The target is phosphoribosylamine--glycine ligase from Enterobacterales, possibly only part of it: MKVLVIGNGGREHALAWKAAQSPLVDTVFVAPGNAGTALEPALQNVAIGVTDIPALLSFAQNEKIDLTSSARKRRW

The starting binder is a 124-residue nanobody: QVKLEESGGGSVQTGGSLRLTCAASGRTSSIYIMGWFRQAPGKEREFVSGIIRSDGNTGYADSVKGRFTISRDNAKNTVDLQMNSLKPEDTAIYYCAALRVPYDPDLIGRSLYWGQGTQVTVSS

Co-folded model of the target and the binder:
């Protein structure tokens, strides 16, 4: 299972780290991530900004992302 | 989860216009991006346009910039693609796409959803 986390903050780092703990998850990408996520061996930063619509959609399609998580929207 | 239904496809002559609509139903509050891809016969599916639901930021493929306009209506959970100055090269099946990003890490599910597609044919 491949997971994409969208964002560059501490919430996204925590989400990505938690996703990487699952034995079902092969890879966790963070777009764009930050210096903290870059230092995590279980995470892989990708150089795609949070508003880079064509790159985000193409990446999700091409990598066959099963899960995408973001902490950007705060209302539920 | 999320269901996407396209409408507005059809046949026009070169230089004509069409307006595609995609209506999302289900858990639409978690949709981050809605957009359009297209697939011409014998080709790979390619990005056309997208819009970020929350702030309205848009993106376009270079081949459609200046001719296509994407817009959204968050109250109706729809996006529209206004296609002007159509060319034979625009002939394809157009698919609505939605990228879903749950904010709760315990709400895990499929991220990328597709509609069934709508045919657009541009004759010379």
């Amino acid at each position: 299972m491949k997971v994409l986390v969208i964002g560059n903050g501490g919430r996204e780092h925590a989400l990505a780290w938690k996703a990487a703990q699952s034995p079902l998850v092969d890879t966790v990408f963070v777009a764009p991530g930050n210096a903290g996520t870059a230092l995590e061996p279980a995470l892989q930063n990708v150089a795609i900004g949070v508003t880079d619509i064509p790159a985000l959609l193409s990446f999700a399609q091409n990598e066959k992302i099963d899960l995408t998580s973001s902490a950007r929207k705060r209302r539920w | 989860q999320v269901k996407l239904e396209e409408s507005g496809g059809g046949s026009v002559q070169t230089g004509g216009s069409l307006r595609l609509t995609c209506a999302a139903s289900g858990r639409t509050s978690s949709i981050y991006i809605m957009g359009w891809f297209r697939q011409a016969p014998g080709k790979e599916r390619e990005f056309v346009s997208g819009i970020i639901r929350s702030d309205g930021n848009t993106g376009y493929a270079d081949s459609v910039k200046g001719r296509f306009t994407i817009s959204r209506d968050n109250a109706k959970n729809t996006v529209d693609l206004q296609m002007n100055s159509l060319k034979p090269e625009d002939t394809a099946i157009y698919y609505c796409a939605a990228l879903r990003v749950p904010y709760d890490p315990d709400l895990i599910g499929r991220s990328l959803y597709w509609g069934q597609g709508t045919q657009v044919t541009v004759s010379s």

Numbering runs sequentially along each chain, without an antibody scheme. The site includes a target helix bearing I53, P54, L56, L57, A60 and Q61, covered by the binder's I33, F37, F47, I52, L99, L112 and W114. Nearby, binder Y32 and V101 rest on target I6, while binder P105 and D106 meet L15 and K18 on another helix. Nothing here was measured: every structure and outcome is a computer prediction.

Do the binder mutations Y32V, V101Y and L112V together reduce predicted affinity for the target? Yes, sharply, and no reliable pose emerges. Y32 in CDR1 lay against target I6 and hydrogen-bonded to the V50 backbone, a bond valine's side chain cannot make. In CDR3, V101 also met I6, and L112 covered target A60 and Q61. With all three changed, none can be blamed alone.

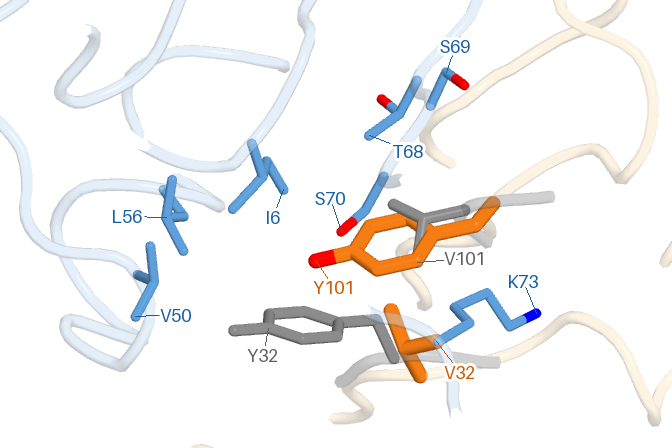
V101Y and Y32V near target I6, V50 and T68, with old side chains gray, new ones orange and target residues blue. The close-ups each come from a single predicted structure, whose polar contacts are dashed; the discussion ignores those that don't recur across predictions.

Should G50K, in the binder's CDR2, be avoided? Yes, predicted binding drops steeply. The glycine only grazed target I53, and with lysine the model cannot place the binder with confidence. A long, charged side chain probably finds no room beside this hydrophobic patch.

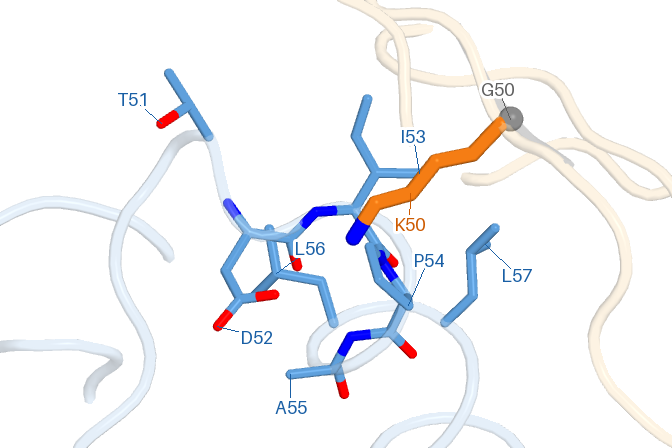
G50K laid onto the earlier pose, near target I53, P54 and L57.

Could you tell me whether R110K in CDR3 improves predicted affinity? No, it is about steady. Arginine brushed target D66, and lysine brushes D66 and L67. Keeping the positive charge at so light a contact seems to change little. The starting design remains the best design so far.

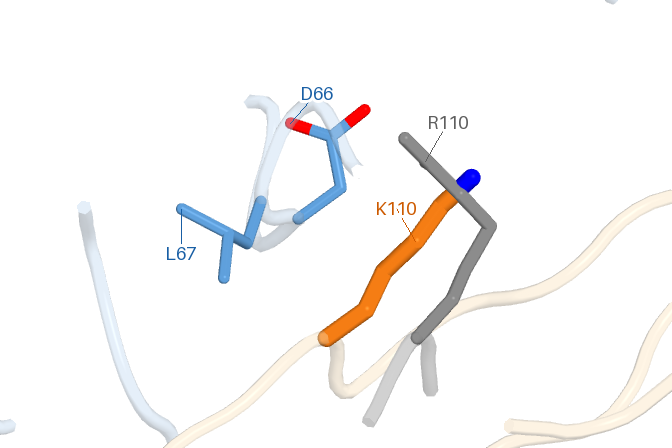
R110K beside target D66 and L67.

Is the combination of Y32N, I33Y and L99D deleterious to predicted binding? Yes, severely, leaving no trustworthy pose. Besides losing the Y32 ring, the binder gives up I33, which nestled against target I53, L56 and L57, and L99, which also met L57. A bulky ring and a negative charge plausibly suit that greasy surface poorly, though their effects cannot be separated.

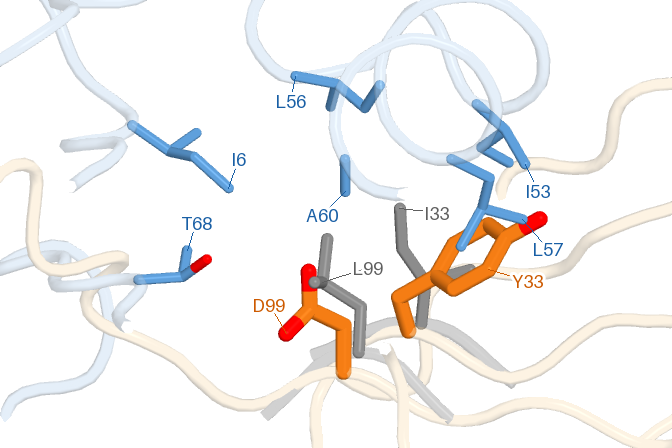
I33Y and L99D laid onto the earlier pose, near target I53, L56 and L57.

I wonder how Y32L, I51R and L99V affect recognition of the target. Predicted recognition suffers badly, and the pose becomes uncertain. Leucine cannot keep the tyrosine's hydrogen bond to target V50, valine has less reach toward target L57, and arginine puts a charge at a CDR2 position that only skimmed target I53. Any of these could be responsible.

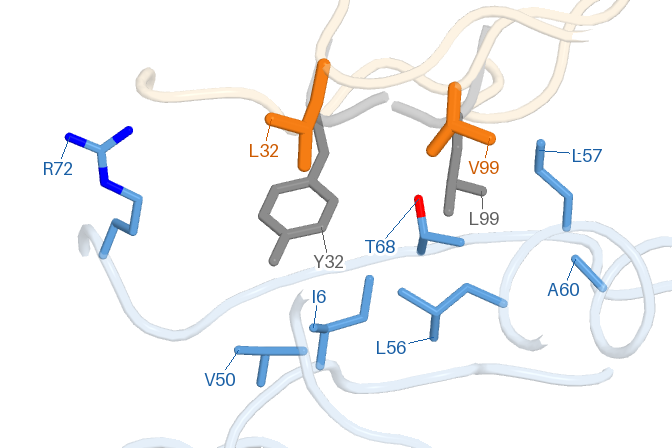
L99V and Y32L near target I6, V50 and L57.

How does the variant with G50E, V101L and P102Y fare against the best design so far? It is predicted to fare far worse, with no dependable pose. V101 had rested on target I6, while P102 made no lasting contact. Glutamate may crowd target I53 as lysine seemed to, but the CDR3 mutations could matter too.

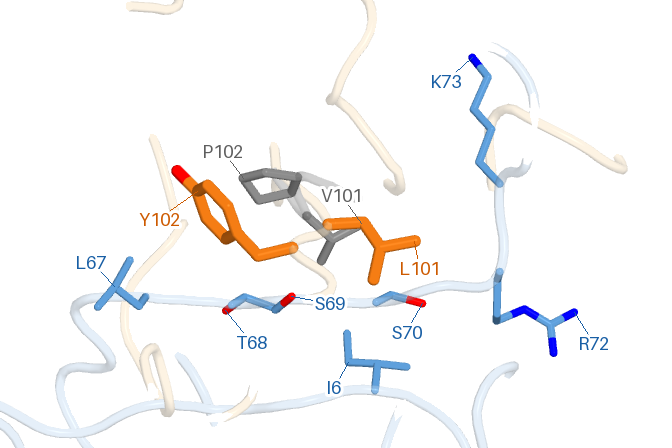
V101L and P102Y laid onto the earlier pose, near target I6, T68 and S70.

Does I108G in CDR3 reduce predicted affinity? No, it leaves it about as is. A faint touch on target L67 disappears, as does the packing of binder L99 on target L57. Meanwhile binder Y103 reaches target R74, and S111 hydrogen-bonds to the backbone of target D66 and L67. Gains and losses may cancel, and the mutation is set aside.

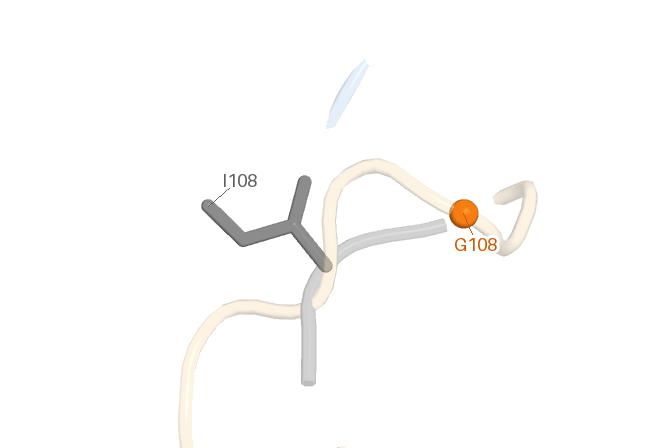
I108G, with the old binder laid onto the new pose and no target residue near enough to draw.

Should S111M in CDR3 be avoided? Not necessarily; it is predicted to be neutral. Serine lightly touched target I65, D66 and L67, whereas methionine stretches to V3, L4 and I65. The added hydrophobic contact brings no clear benefit, so the starting design stays.

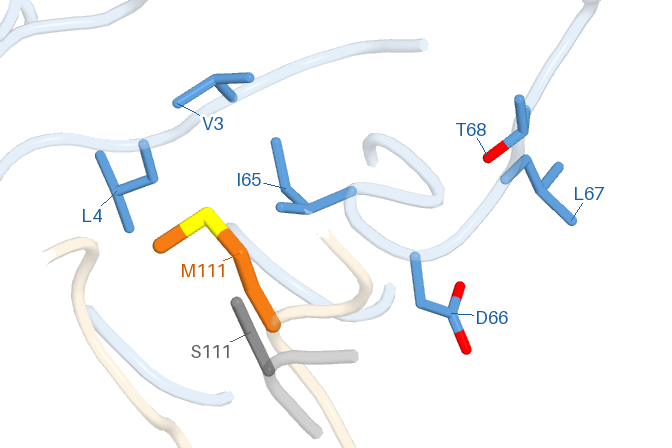
S111M near target V3, L4 and I65.

Could you tell me whether N57R, P105I and L112M together improve predicted affinity? Yes, it improves, and this becomes the best design so far. In CDR2, asparagine only skimmed target T51 and I53; the longer arginine lies against both and hydrogen-bonds to T51. I105 keeps proline's contact with target L15, and M112 covers target L57 and A60 instead of A60 and Q61.

The pose also shifts. Binder Y32 trades target I6 for W76, and binder P102 and D104 gain backbone hydrogen bonds to target S70 and S69, respectively. The credit belongs to the three mutations as a set.

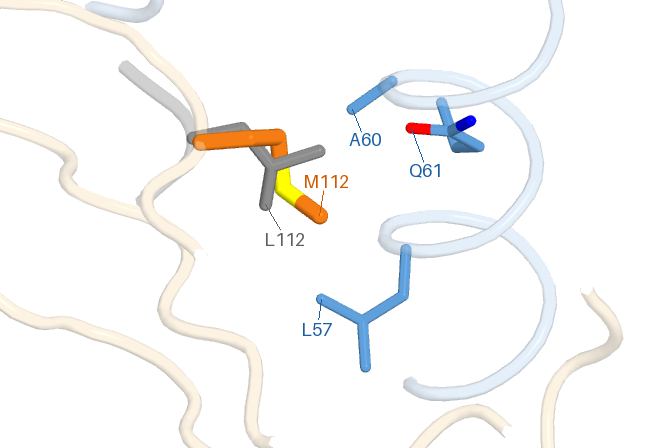
L112M beside target L57, A60 and Q61.

Is S111T deleterious to predicted binding? Yes, strongly. In the shifted pose, serine sits against target I65 and L67 and hydrogen-bonds with D66 and T68. Threonine still bonds to this stretch, but binder Y32 loses target W76, Y103 loses A71, and D104 loses its bond to S69. A branch so near the backbone may displace CDR3; the tolerated methionine lacks that branch, though it was tried in the earlier pose.

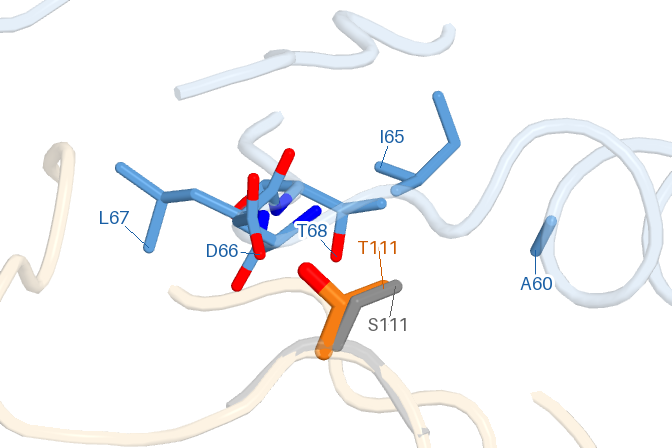
S111T beside target I65, D66, L67 and T68.

I wonder what R100Y in CDR3 does to recognition. Predicted recognition improves, and the mutation is kept. Both side chains merely graze target T68, and a backbone hydrogen bond between binder D104 and target S70 is lost, so the contacts do not explain the gain.

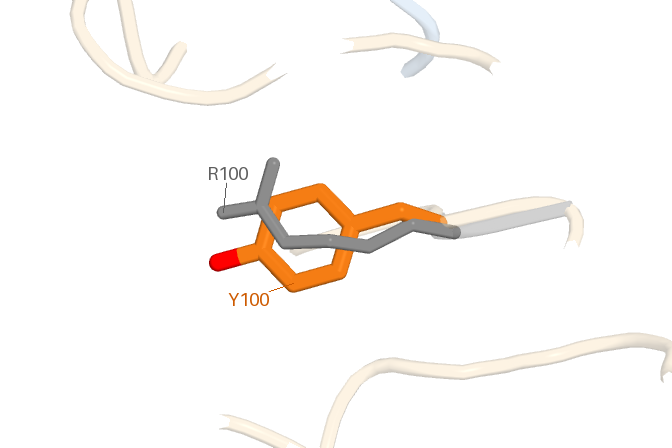
R100Y, with no target residue near enough to draw.

How does I108G fare on the present best design so far? It is predicted to fare better and is carried forward. Neither residue holds a stable contact with the target, so the benefit may be indirect, perhaps through a more flexible CDR3. The same mutation was neutral on the starting design, showing that its value depends on the rest of the binder.

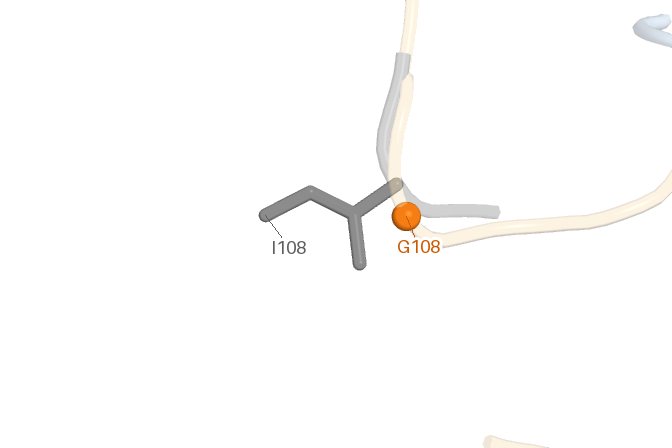
I108G, with no target residue close enough to show.

Does S30R in CDR1 reduce predicted affinity? No, it raises it, and the mutation is kept. Serine had no lasting contact, whereas arginine lies against target W76 and hydrogen-bonds to the backbone of R72, K73 and R74. Although that loop is positively charged, its backbone carbonyls can accept hydrogen bonds, which likely suits a long side chain rich in donors.

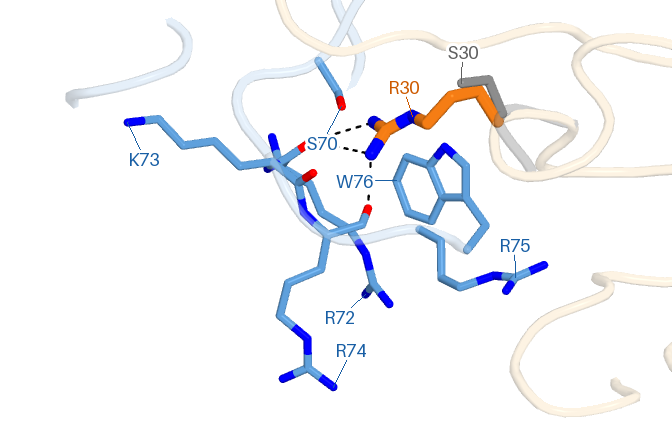
S30R beside target R72, K73, R74 and W76.

Should G50F be avoided? Yes, predicted binding falls steeply, and the glycine's light touch on target I53 gives way to an unsettled pose. Positive, negative and aromatic replacements have all fared badly here, glutamate alongside other mutations. That suggests lack of space matters more than charge.

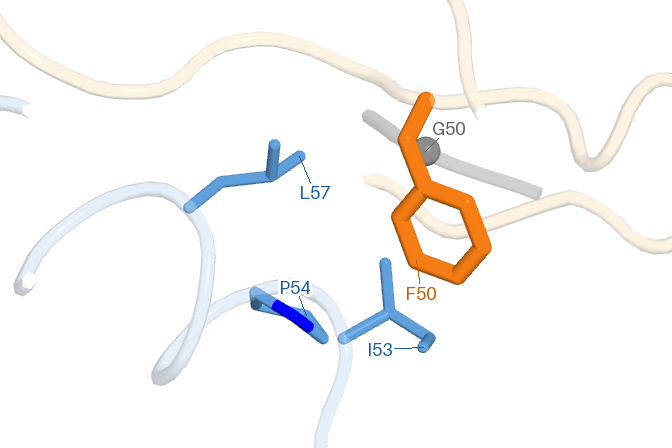
G50F near target I53, P54 and L57.

Could you tell me whether Y32W improves predicted affinity? No, it drops greatly. Tyrosine here touches target I6 and W76 and bonds to the V50 backbone; tryptophan keeps only I6. Binder F37 gains target Q61, but S29 and R30 lose their hold on W76, and R30 its bond to R74. The larger ring, lacking a hydroxyl, probably unsettles CDR1.

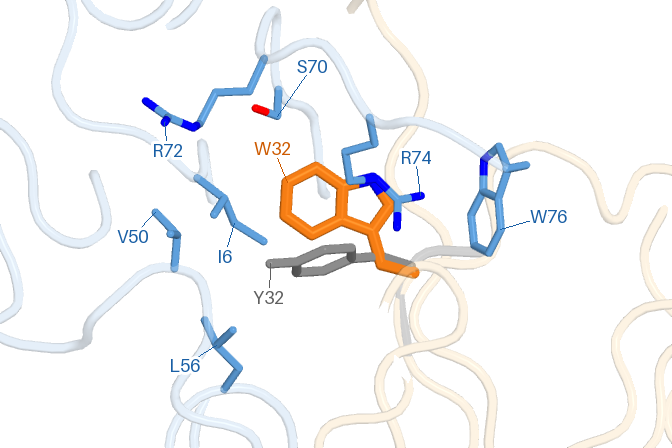
Y32W among target I6, V50 and W76.

Is R53N in CDR2 deleterious to predicted binding? Yes, very. The arginine only brushed target W76, and asparagine makes no stable contact. Yet binder S29 loses its backbone bond with W76, and R30 its bonds to target R72 and R74. R53 may help hold the target's tail where CDR1 can grip it.

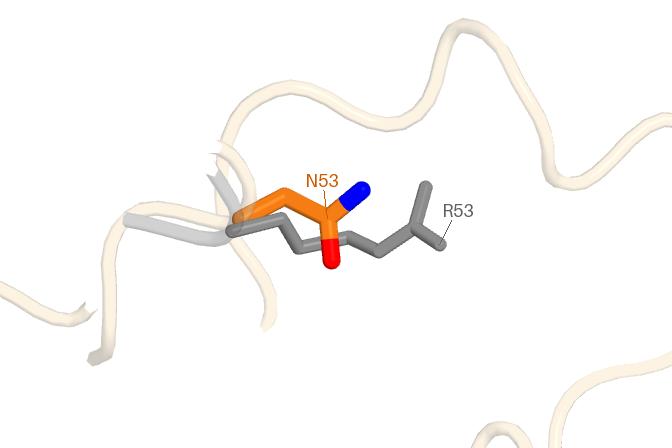
R53N, with no target residue near enough to draw.

The best design overall carries S30R, N57R, R100Y, P105I, I108G and L112M. It is predicted to bind far better than the start, with a confidently modelled interface: QVKLEESGGGSVQTGGSLRLTCAASGRTSRIYIMGWFRQAPGKEREFVSGIIRSDGRTGYADSVKGRFTISRDNAKNTVDLQMNSLKPEDTAIYYCAALYVPYDIDLGGRSMYWGQGTQVTVSS

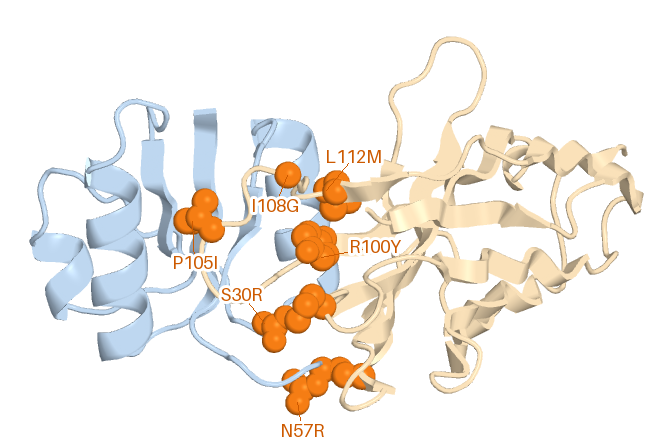
The final complex, with the target pale blue, the binder pale orange and side chains that differ from the start as orange spheres.

The predictions favor hydrophobic cover for the target's helix from I53 to Q61, supplied by binder I33, F37, F47, I52, L99, M112 and W114, with R57 bonding to target T51 at its edge. They favor hydrogen bonds along the target's backbone from D66 onward, made by an unbranched S111, by P102 and D104, and by a long arginine at binder position 30. Target W76 is surrounded by binder S29, R30, Y32, S54 and V101. On the target's other helix, binder D104 pairs with K18 and I105 rests on A19.

Away from the close contacts, the predictions favor tyrosine at binder position 100, glycine at 108 and arginine at 53. They argue against large side chains at 50, threonine at 111, asparagine at 53 and replacing Y32, whose ring and hydroxyl both appear useful. Binder I33, L99 and V101 changed only in combination, so the case for keeping them is less certain.